# A nanobody on the strand-and-loop face of an MmcQ-like protein

The target is an MmcQ-like protein from bacteria, and the nanobody covers a mixed patch built mostly from strands and loops. Greasy and aromatic side chains sit at its center, lysines and acidic residues lie around them, and a histidine-containing loop runs along one side. Every structure and every verdict below is computed; no binding has been measured.

Target sequence: MDMKYAREYLLAKPEAKEDFPFGPDVIVFKVKSKMFALLSSPGGKNTDKRPQMNLKCDPLEATQLRDVFDDVVAGYHMNKKHWNTLYLSDSQYGCDIPQGEVERQIDNSYGLVLRGMTKAERRSLEIVYSSEQLYCGDAKK

Starting binder sequence: DVQLVESGGGLVQPGGSLRLSCAASESISRFDLLAWYRQGPGEQRELVAVIHDEMPPKYADSVKGRFTISRDNAKNMVYLLMSNLRPEDTAVYYCNRDTNAPWGQGTQVTVSS

Computed backbone of the complex, before any changes:
């Protein structure tokens, strides 16, 4: 998955919004003022960095994903127990993470953030959007 | 919408210190990311510092080691402690939770001998 497709997928999540608190090279994705993803362009403050996405992940699953995929590592600027960094494809580098797996990890990050909201904030989404729209990457109830 | 009101600016000599405050109209615990920005005379608004629940604070290179961002959720306050101030730090300072959100009036900091 490349950075453009990842951005489009992230923005397709219900009420997803972009913000640029760190300048144009880092895109922060929020739902109800809570961050659920970051996208970082190469060449900003990190001259040899590949395109990156930071996603929230359950701590046990985060460790398992790092063991399975070379392109999934501990979150750089984030709490390493709850965040992973995914390296994305560009014109110079491929990505060994299948597109469907990247999408699943995005869906799970979004769902984890929703579950961490207050009941009132979460309900404001649940009355507008279906459970599948909000939690599709997480089959659990 | 949540209002953020900046205060604590003033006139200070080079090498001096100030603490800026940002008071929120609602609980700031609902925002995991909060930031300070500044706009100097004839300049574009620039990032100064960012605080987030799950990462270390980040600072613009020009203020690293001199400025400290913090938050007090119980008091609904965000702070910017500025030390070793320089004339280049002269600006209107703003806090915000989102660059697409409305900006407050800001607070003027003037560093002059």
């Amino acid at each position: 998955m490349d950075m453009k497709y990842a951005r489009e997928y992230l923005l397709a999540k219900p009420e997803a919004k972009e913000d640029f608190p760190f300048g144009p090279d880092v895109i922060v994705f929020k739902v109800k003022s809570k961050m659920f993803a970051l996208l970082s362009s190469p060449g900003g403050k990190n001259t040899d960095k590949r395109p990156q996405m930071n996603l929230k992940c359950d701590p046990l699953e985060a460790t398992q994903l790092r063991d399975v995929f070379d392109d999934v590592v501990a979150g750089y600027h984030m709490n390493k127990k709850h965040w992973n960094t995914l390296y994305l494809s560009d014109s110079q580098y491929g990505c060994d993470i299948p597109q469907g797996e990247v999408e699943r990890q995005i869906d799970n990050s979004y769902g984890l953030v929703l579950r961490g909201m207050t009941k009132a904030e979460r309900r404001s989404l649940e009355i507008v959007y279906s459970s599948e729209q909000l939690y599709c990457g997480d089959a659990k109830k | 919408d949540v209002q953020l009101v900046e205060s604590g600016g003033g006139l200070v000599q080079p090498g001096g210190s100030l603490r800026l405050s940002c008071a929120a109209s609602e609980s700031i615990s609902r925002f995991d990311l909060l930031a300070w920005y500044r706009q100097g005379p004839g300049e574009q608004r620039e990032l100064v510092a960012v605080i987030h629940d799950e990462m270390p604070p980040k600072y613009a290179d020009s203020v690293k080691g001199r400025f400290t961002i913090s938050r007090d959720n119980a008091k609904n306050m965000v702070y910017l402690l500025m030390s070793n101030l320089r004339p280049e730090d002269t600006a209107v300072y703003y806090c915000n939770r989102d660059t697409n959100a409305p900006w407050g009036q800001g607070t003027q900091v003037t560093v002059s001998s």

Numbering runs sequentially along each chain, so the binder's numbers are not a standard antibody scheme.

In the starting model, the binder's first loop (CDR1) lies along target K34, with L33 against P21, F31 against S33 and D32 reaching K34 and M35. The second loop (CDR2) covers F22, M35, M78 and W83, with E54 also bonding to K56 and N79. The third loop (CDR3) meets E18, D19 and K30, where binder D98 pairs with K30 despite sitting close to the like-charged D19.

## P to T at position 56

Once P to T at position 56 is introduced, the binder becomes a tighter binder by prediction, and the mutation is kept. Position 56 is in CDR2, at the edge of the interface. P56 makes only marginal contact with target H77, and T56 does the same. The swap replaces a rigid, nonpolar residue with a small polar one, but the contacts do not explain the gain.

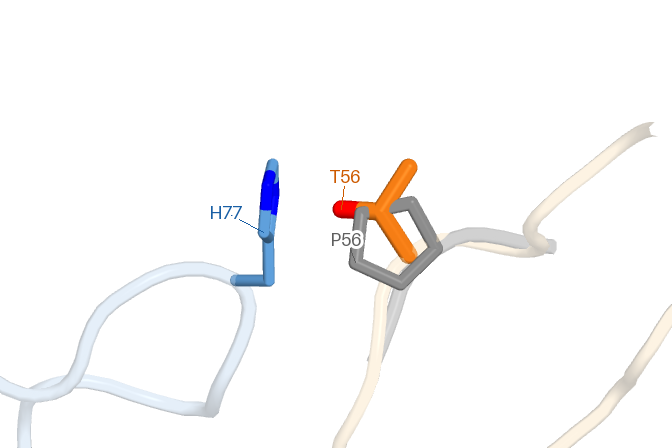
P to T at position 56 beside target H77, with the old side chain in gray, the new one in orange and the target residue in blue. In every panel, a dashed line is a polar contact in that particular model; a bond that most other predictions lack is treated as absent in the text.

## D to H at position 32

Computationally, the binder carrying D to H at position 32 binds far less favorably than the best design so far, so D32 stays. In CDR1, D32 lies against target K34 and its side chain hydrogen-bonds to the backbone of M35. With H32 the model gives no dependable placement, so no new contacts can be read. A likely reason is the loss of a negative charge beside the positive K34.

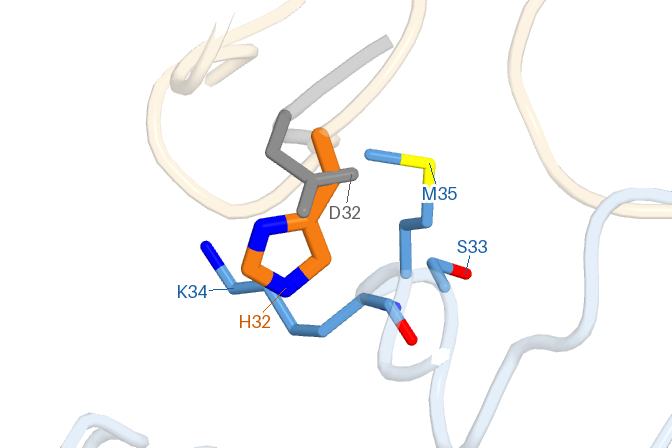
D to H at position 32, with the mutant laid onto the earlier design's pose near target S33, K34 and M35.

## F to Y at position 31

Carrying F to Y at position 31, the binder is predicted to attach to the target less firmly, and F31 is retained. F31 rests on target S33 in CDR1. Y31 instead reaches K34, K56 and G116 and gains a backbone-to-backbone hydrogen bond with M35. Its neighbors pay for this: S29 and R30 lose their backbone hydrogen bonds to K34, and D32 gives up M35 while pairing with K34 and S33. The added polar hydroxyl may favor this rearrangement, whose new contacts do not make up for the old ones.

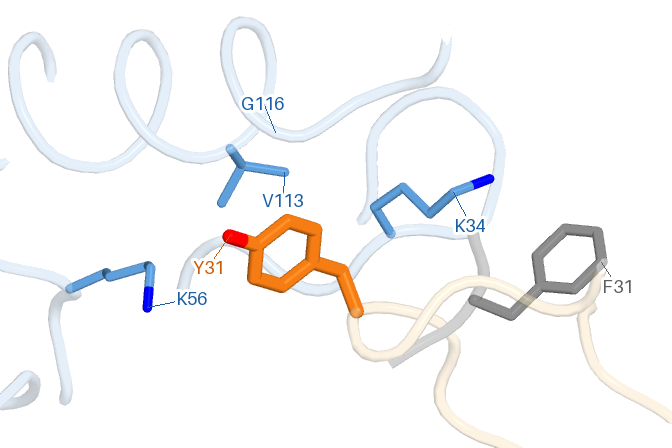
F to Y at position 31, with the old binder laid onto the new pose near target K34, K56, V113 and G116.

## F to N at position 31

In the mutant with F to N at position 31, the predicted interaction with the target is severely weakened, and F31 remains. The aromatic ring that covers S33 is replaced by a small polar side chain, and the model no longer settles on a reliable pose. The loss of aromatic bulk is the probable cause.

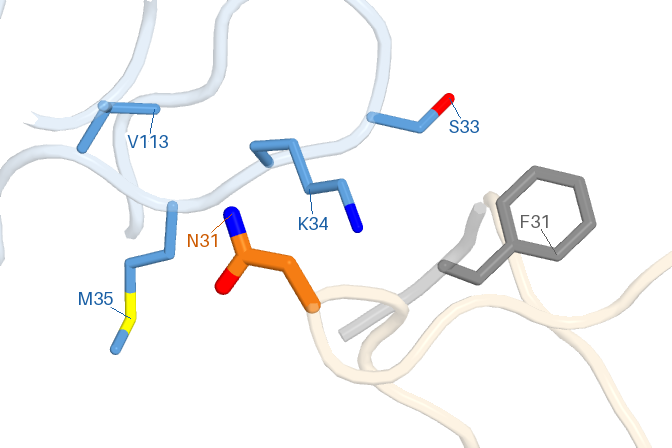
F to N at position 31, with the mutant laid onto the earlier design's pose near target S33, K34, M35 and V113.

## S to N at position 29

Consider S to N at position 29, which is predicted to leave binding about as it was; it is not carried forward. S29, at the start of the CDR1 contact, hydrogen-bonds to target K34 through its backbone. N29 keeps that bond. Because the backbone does the work, the larger polar side chain probably matters little here.

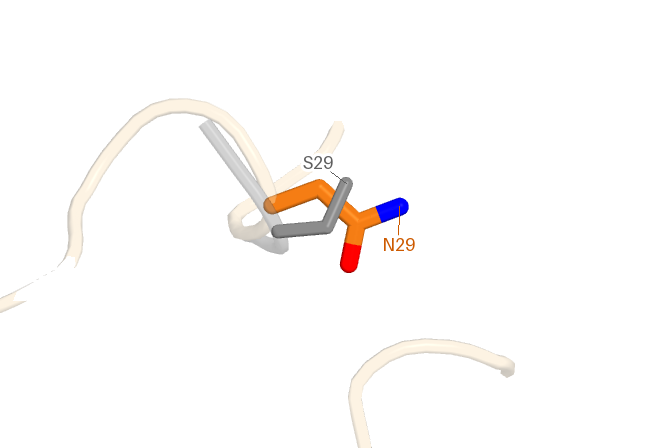
S to N at position 29, where no target residue is close enough to the side chain to be drawn.

## D to I at position 32

D to I at position 32: a far worse binder by prediction, and the mutation is dropped. Isoleucine can offer neither the charge that suits K34 nor a side-chain hydrogen bond to the M35 backbone. The model again finds no trustworthy pose, which fits a need for an acidic group at this spot.

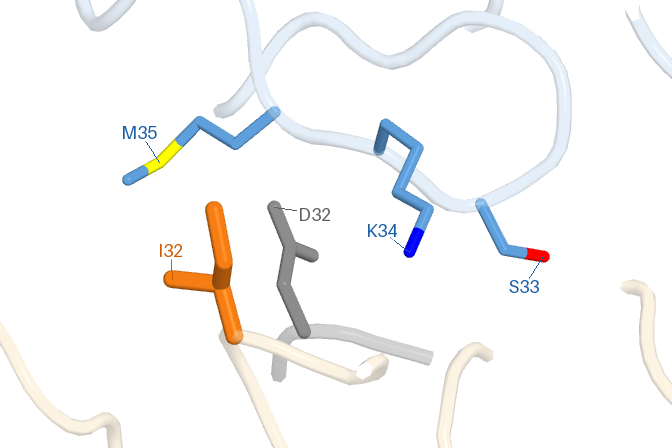
D to I at position 32, near target S33, K34 and M35.

## L to S at position 33

Once L to S at position 33 is introduced, the binder becomes a much weaker binder in the predictions, and L33 stays. L33 is the CDR1 residue that lies against target P21. Serine is smaller and polar, and the predicted complex loses its definition. The missing greasy bulk against proline is the likely reason.

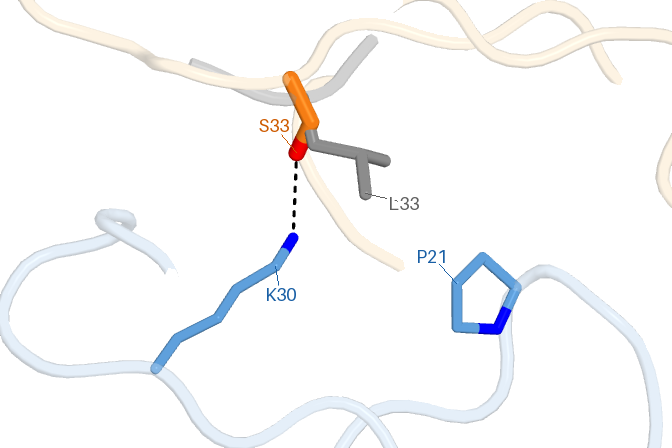
L to S at position 33, near target P21 and K30.

## D to T at position 32

Computationally, the binder carrying D to T at position 32 binds far less favorably than the best design so far, and D32 is kept once more. Threonine can still form hydrogen bonds, yet no reliable pose emerges. As with histidine and isoleucine, the negative charge facing K34 is gone, which suggests that hydrogen-bonding ability alone is not enough.

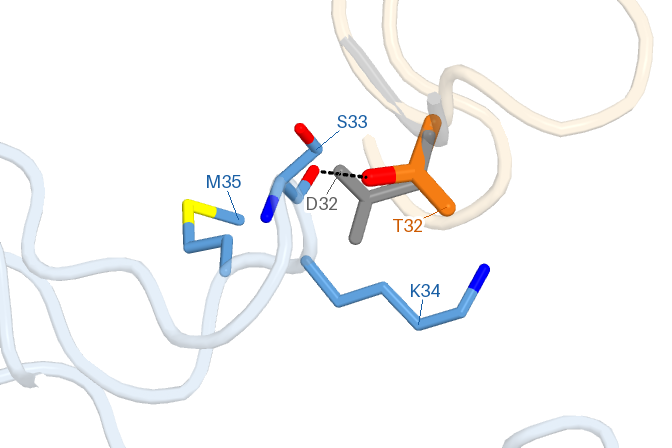
D to T at position 32, near target S33, K34 and M35.

## R to Y at position 97

Carrying R to Y at position 97, the binder is predicted to attach to the target more firmly, and the mutation joins P to T at position 56 in the best design so far. In CDR3, R97 hydrogen-bonds to target K30 through its backbone, and Y97 keeps that bond. Elsewhere, the side chain of the binder's framework residue Y37 gains a hydrogen bond to the backbone of P21. That bond may contribute to the gain, but the new side chain itself shows no contact that would explain it.

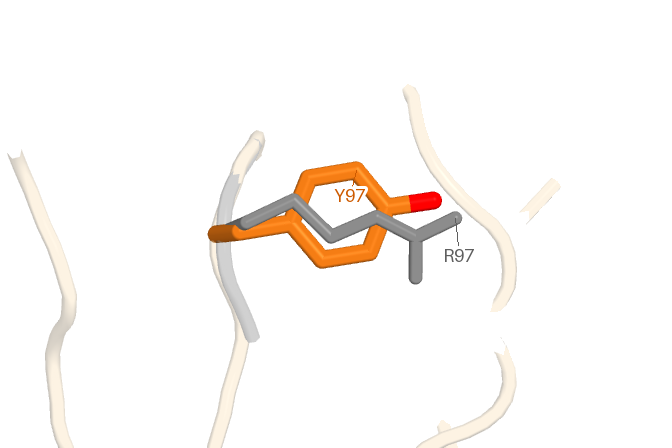
R to Y at position 97, where no target residue is close enough to the side chain to be drawn.

## F to Y at position 31, after the change at position 97

In the mutant with F to Y at position 31, now alongside Y97, the predicted interaction with the target is preserved; F31 is still the residue carried forward. This time Y31 stays against S33, just as F31 does, and the surrounding contacts hold. The aromatic ring is probably what counts, with the hydroxyl adding nothing visible.

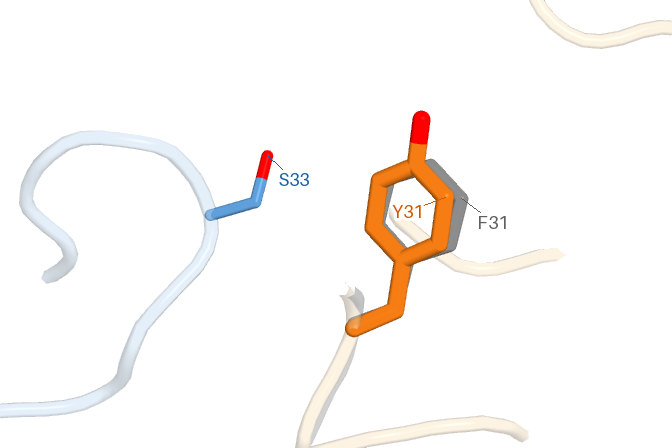
F to Y at position 31 in the design carrying Y97, near target S33.

## E to D at position 54

Consider E to D at position 54, which is predicted to worsen binding greatly; E54 stays. This CDR2 residue forms a salt bridge with target K56, hydrogen bonds with N79 and W83, and a close contact with W83. D54 retains only a slight touch on N79. Around it, H52 leaves M35 and M55 leaves F22 and M78, while D32 pairs with K34 and meets M35, and K58 reaches H77. Since the charge is unchanged, the shorter side chain is the likely fault.

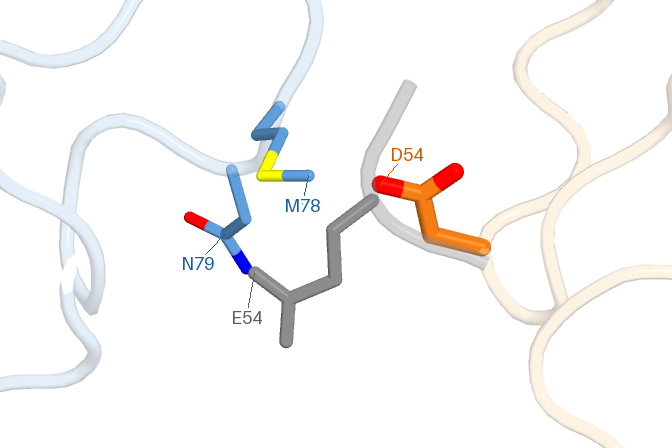
E to D at position 54, with the old binder laid onto the new pose near target M78 and N79.

## H to N at position 52

H to N at position 52: a far worse binder by prediction, and H52 is retained. H52 lies against target M35 in CDR2. N52 turns to a side-chain hydrogen bond with the backbone of H77, while D32 moves against M35. E54, though not mutated, loses its bonds to K56, N79 and W83. The smaller side chain probably fills the space over M35 poorly, and one new hydrogen bond does not compensate.

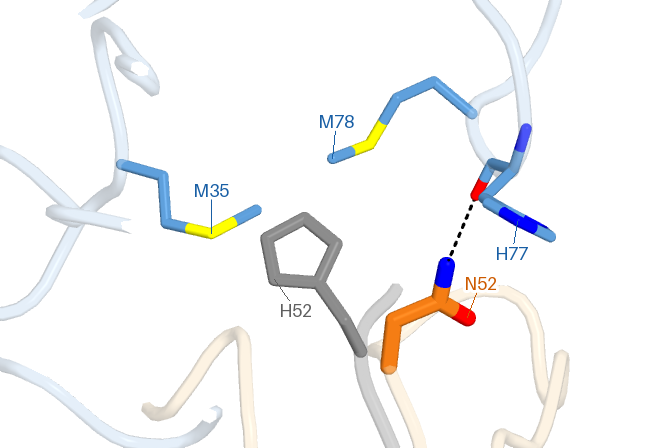
H to N at position 52, near target M35, H77 and M78.

## K to Y at position 58

Once K to Y at position 58 is introduced, the binder becomes a tighter binder by prediction, and the mutation is kept with T56 and Y97. K58 lies against target F22 from CDR2, and Y58 occupies the same place. An aromatic ring is a more natural partner for phenylalanine than a charged lysine, which may explain the gain. It comes even though E54 loses its salt bridge with K56.

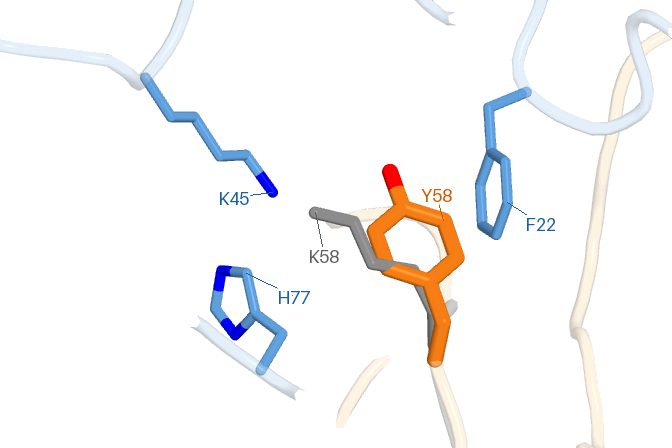
K to Y at position 58, near target F22, K45 and H77.

## F to Y at position 31, after the change at position 58

Computationally, the binder carrying F to Y at position 31 binds comparably to the best design so far, now with Y58 in place, and F31 stays. Y31 keeps the contact with S33 and gains nothing else. Phenylalanine and tyrosine again look interchangeable in this setting, presumably because both supply the ring.

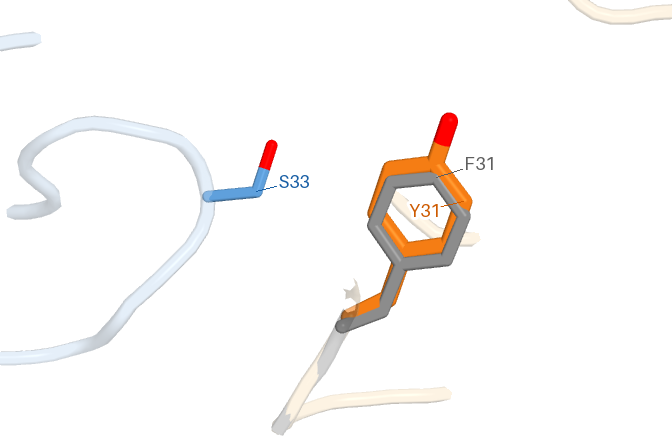
F to Y at position 31 in the design carrying Y58, near target S33.

## L to F at position 33

Carrying L to F at position 33, the binder is predicted to attach to the target less firmly, and L33 is kept. F33 still meets P21 and spreads onto F22, V28 and K30, but Y37 loses its hydrogen bond to the P21 backbone. The larger ring may crowd a place that leucine fits, so more contacts do not mean a better predicted interface.

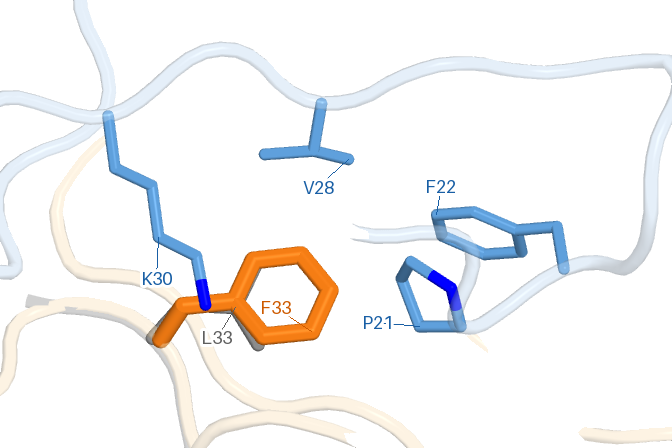
L to F at position 33, near target P21, F22, V28 and K30.

## The final design

The overall best design carries P to T at position 56, R to Y at position 97 and K to Y at position 58. Together they give a predicted binder far better than the starting one, with a confidently modelled interface.

Final binder sequence: DVQLVESGGGLVQPGGSLRLSCAASESISRFDLLAWYRQGPGEQRELVAVIHDEMTPYYADSVKGRFTISRDNAKNMVYLLMSNLRPEDTAVYYCNYDTNAPWGQGTQVTVSS

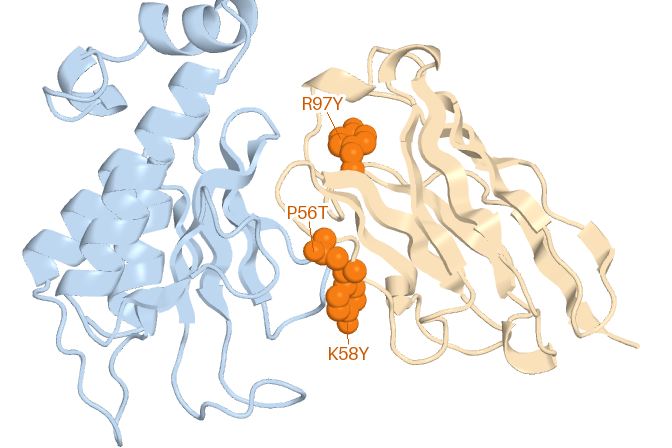
The whole final complex, with the target in pale blue, the binder in pale orange and the side chains that differ from the start shown as orange spheres.

## What this target wants from a binder

The predictions favor an acidic residue at binder position 32, facing K34 and M35; histidine, isoleucine and threonine all fail badly there. Position 33 wants medium-sized greasy bulk against P21: serine is far too little, and phenylalanine seems too much. Position 31 wants an aromatic ring near S33. Tyrosine offers no advantage over phenylalanine and does worse in one background, while asparagine is strongly disfavored.

In CDR2, position 54 needs glutamate's full reach toward N79, H82 and W83, since aspartate falls short. The salt bridge to K56 appears dispensable, as the final design lacks it. Histidine at position 52 suits M35 better than asparagine does, and an aromatic residue at position 58 suits F22 better than lysine.

Tyrosine at position 97 and threonine at position 56 are favored for reasons the contacts leave open. Position 29 tolerates a polar swap because its backbone makes the bond to K34. D98, T99 and N100, which hold K30, D19 and E18, are untested, so keeping them is the cautious choice. Above all, the predictions warn against removing the charge at position 32, shortening position 54 or trading greasy or aromatic bulk in CDR1 for small polar groups.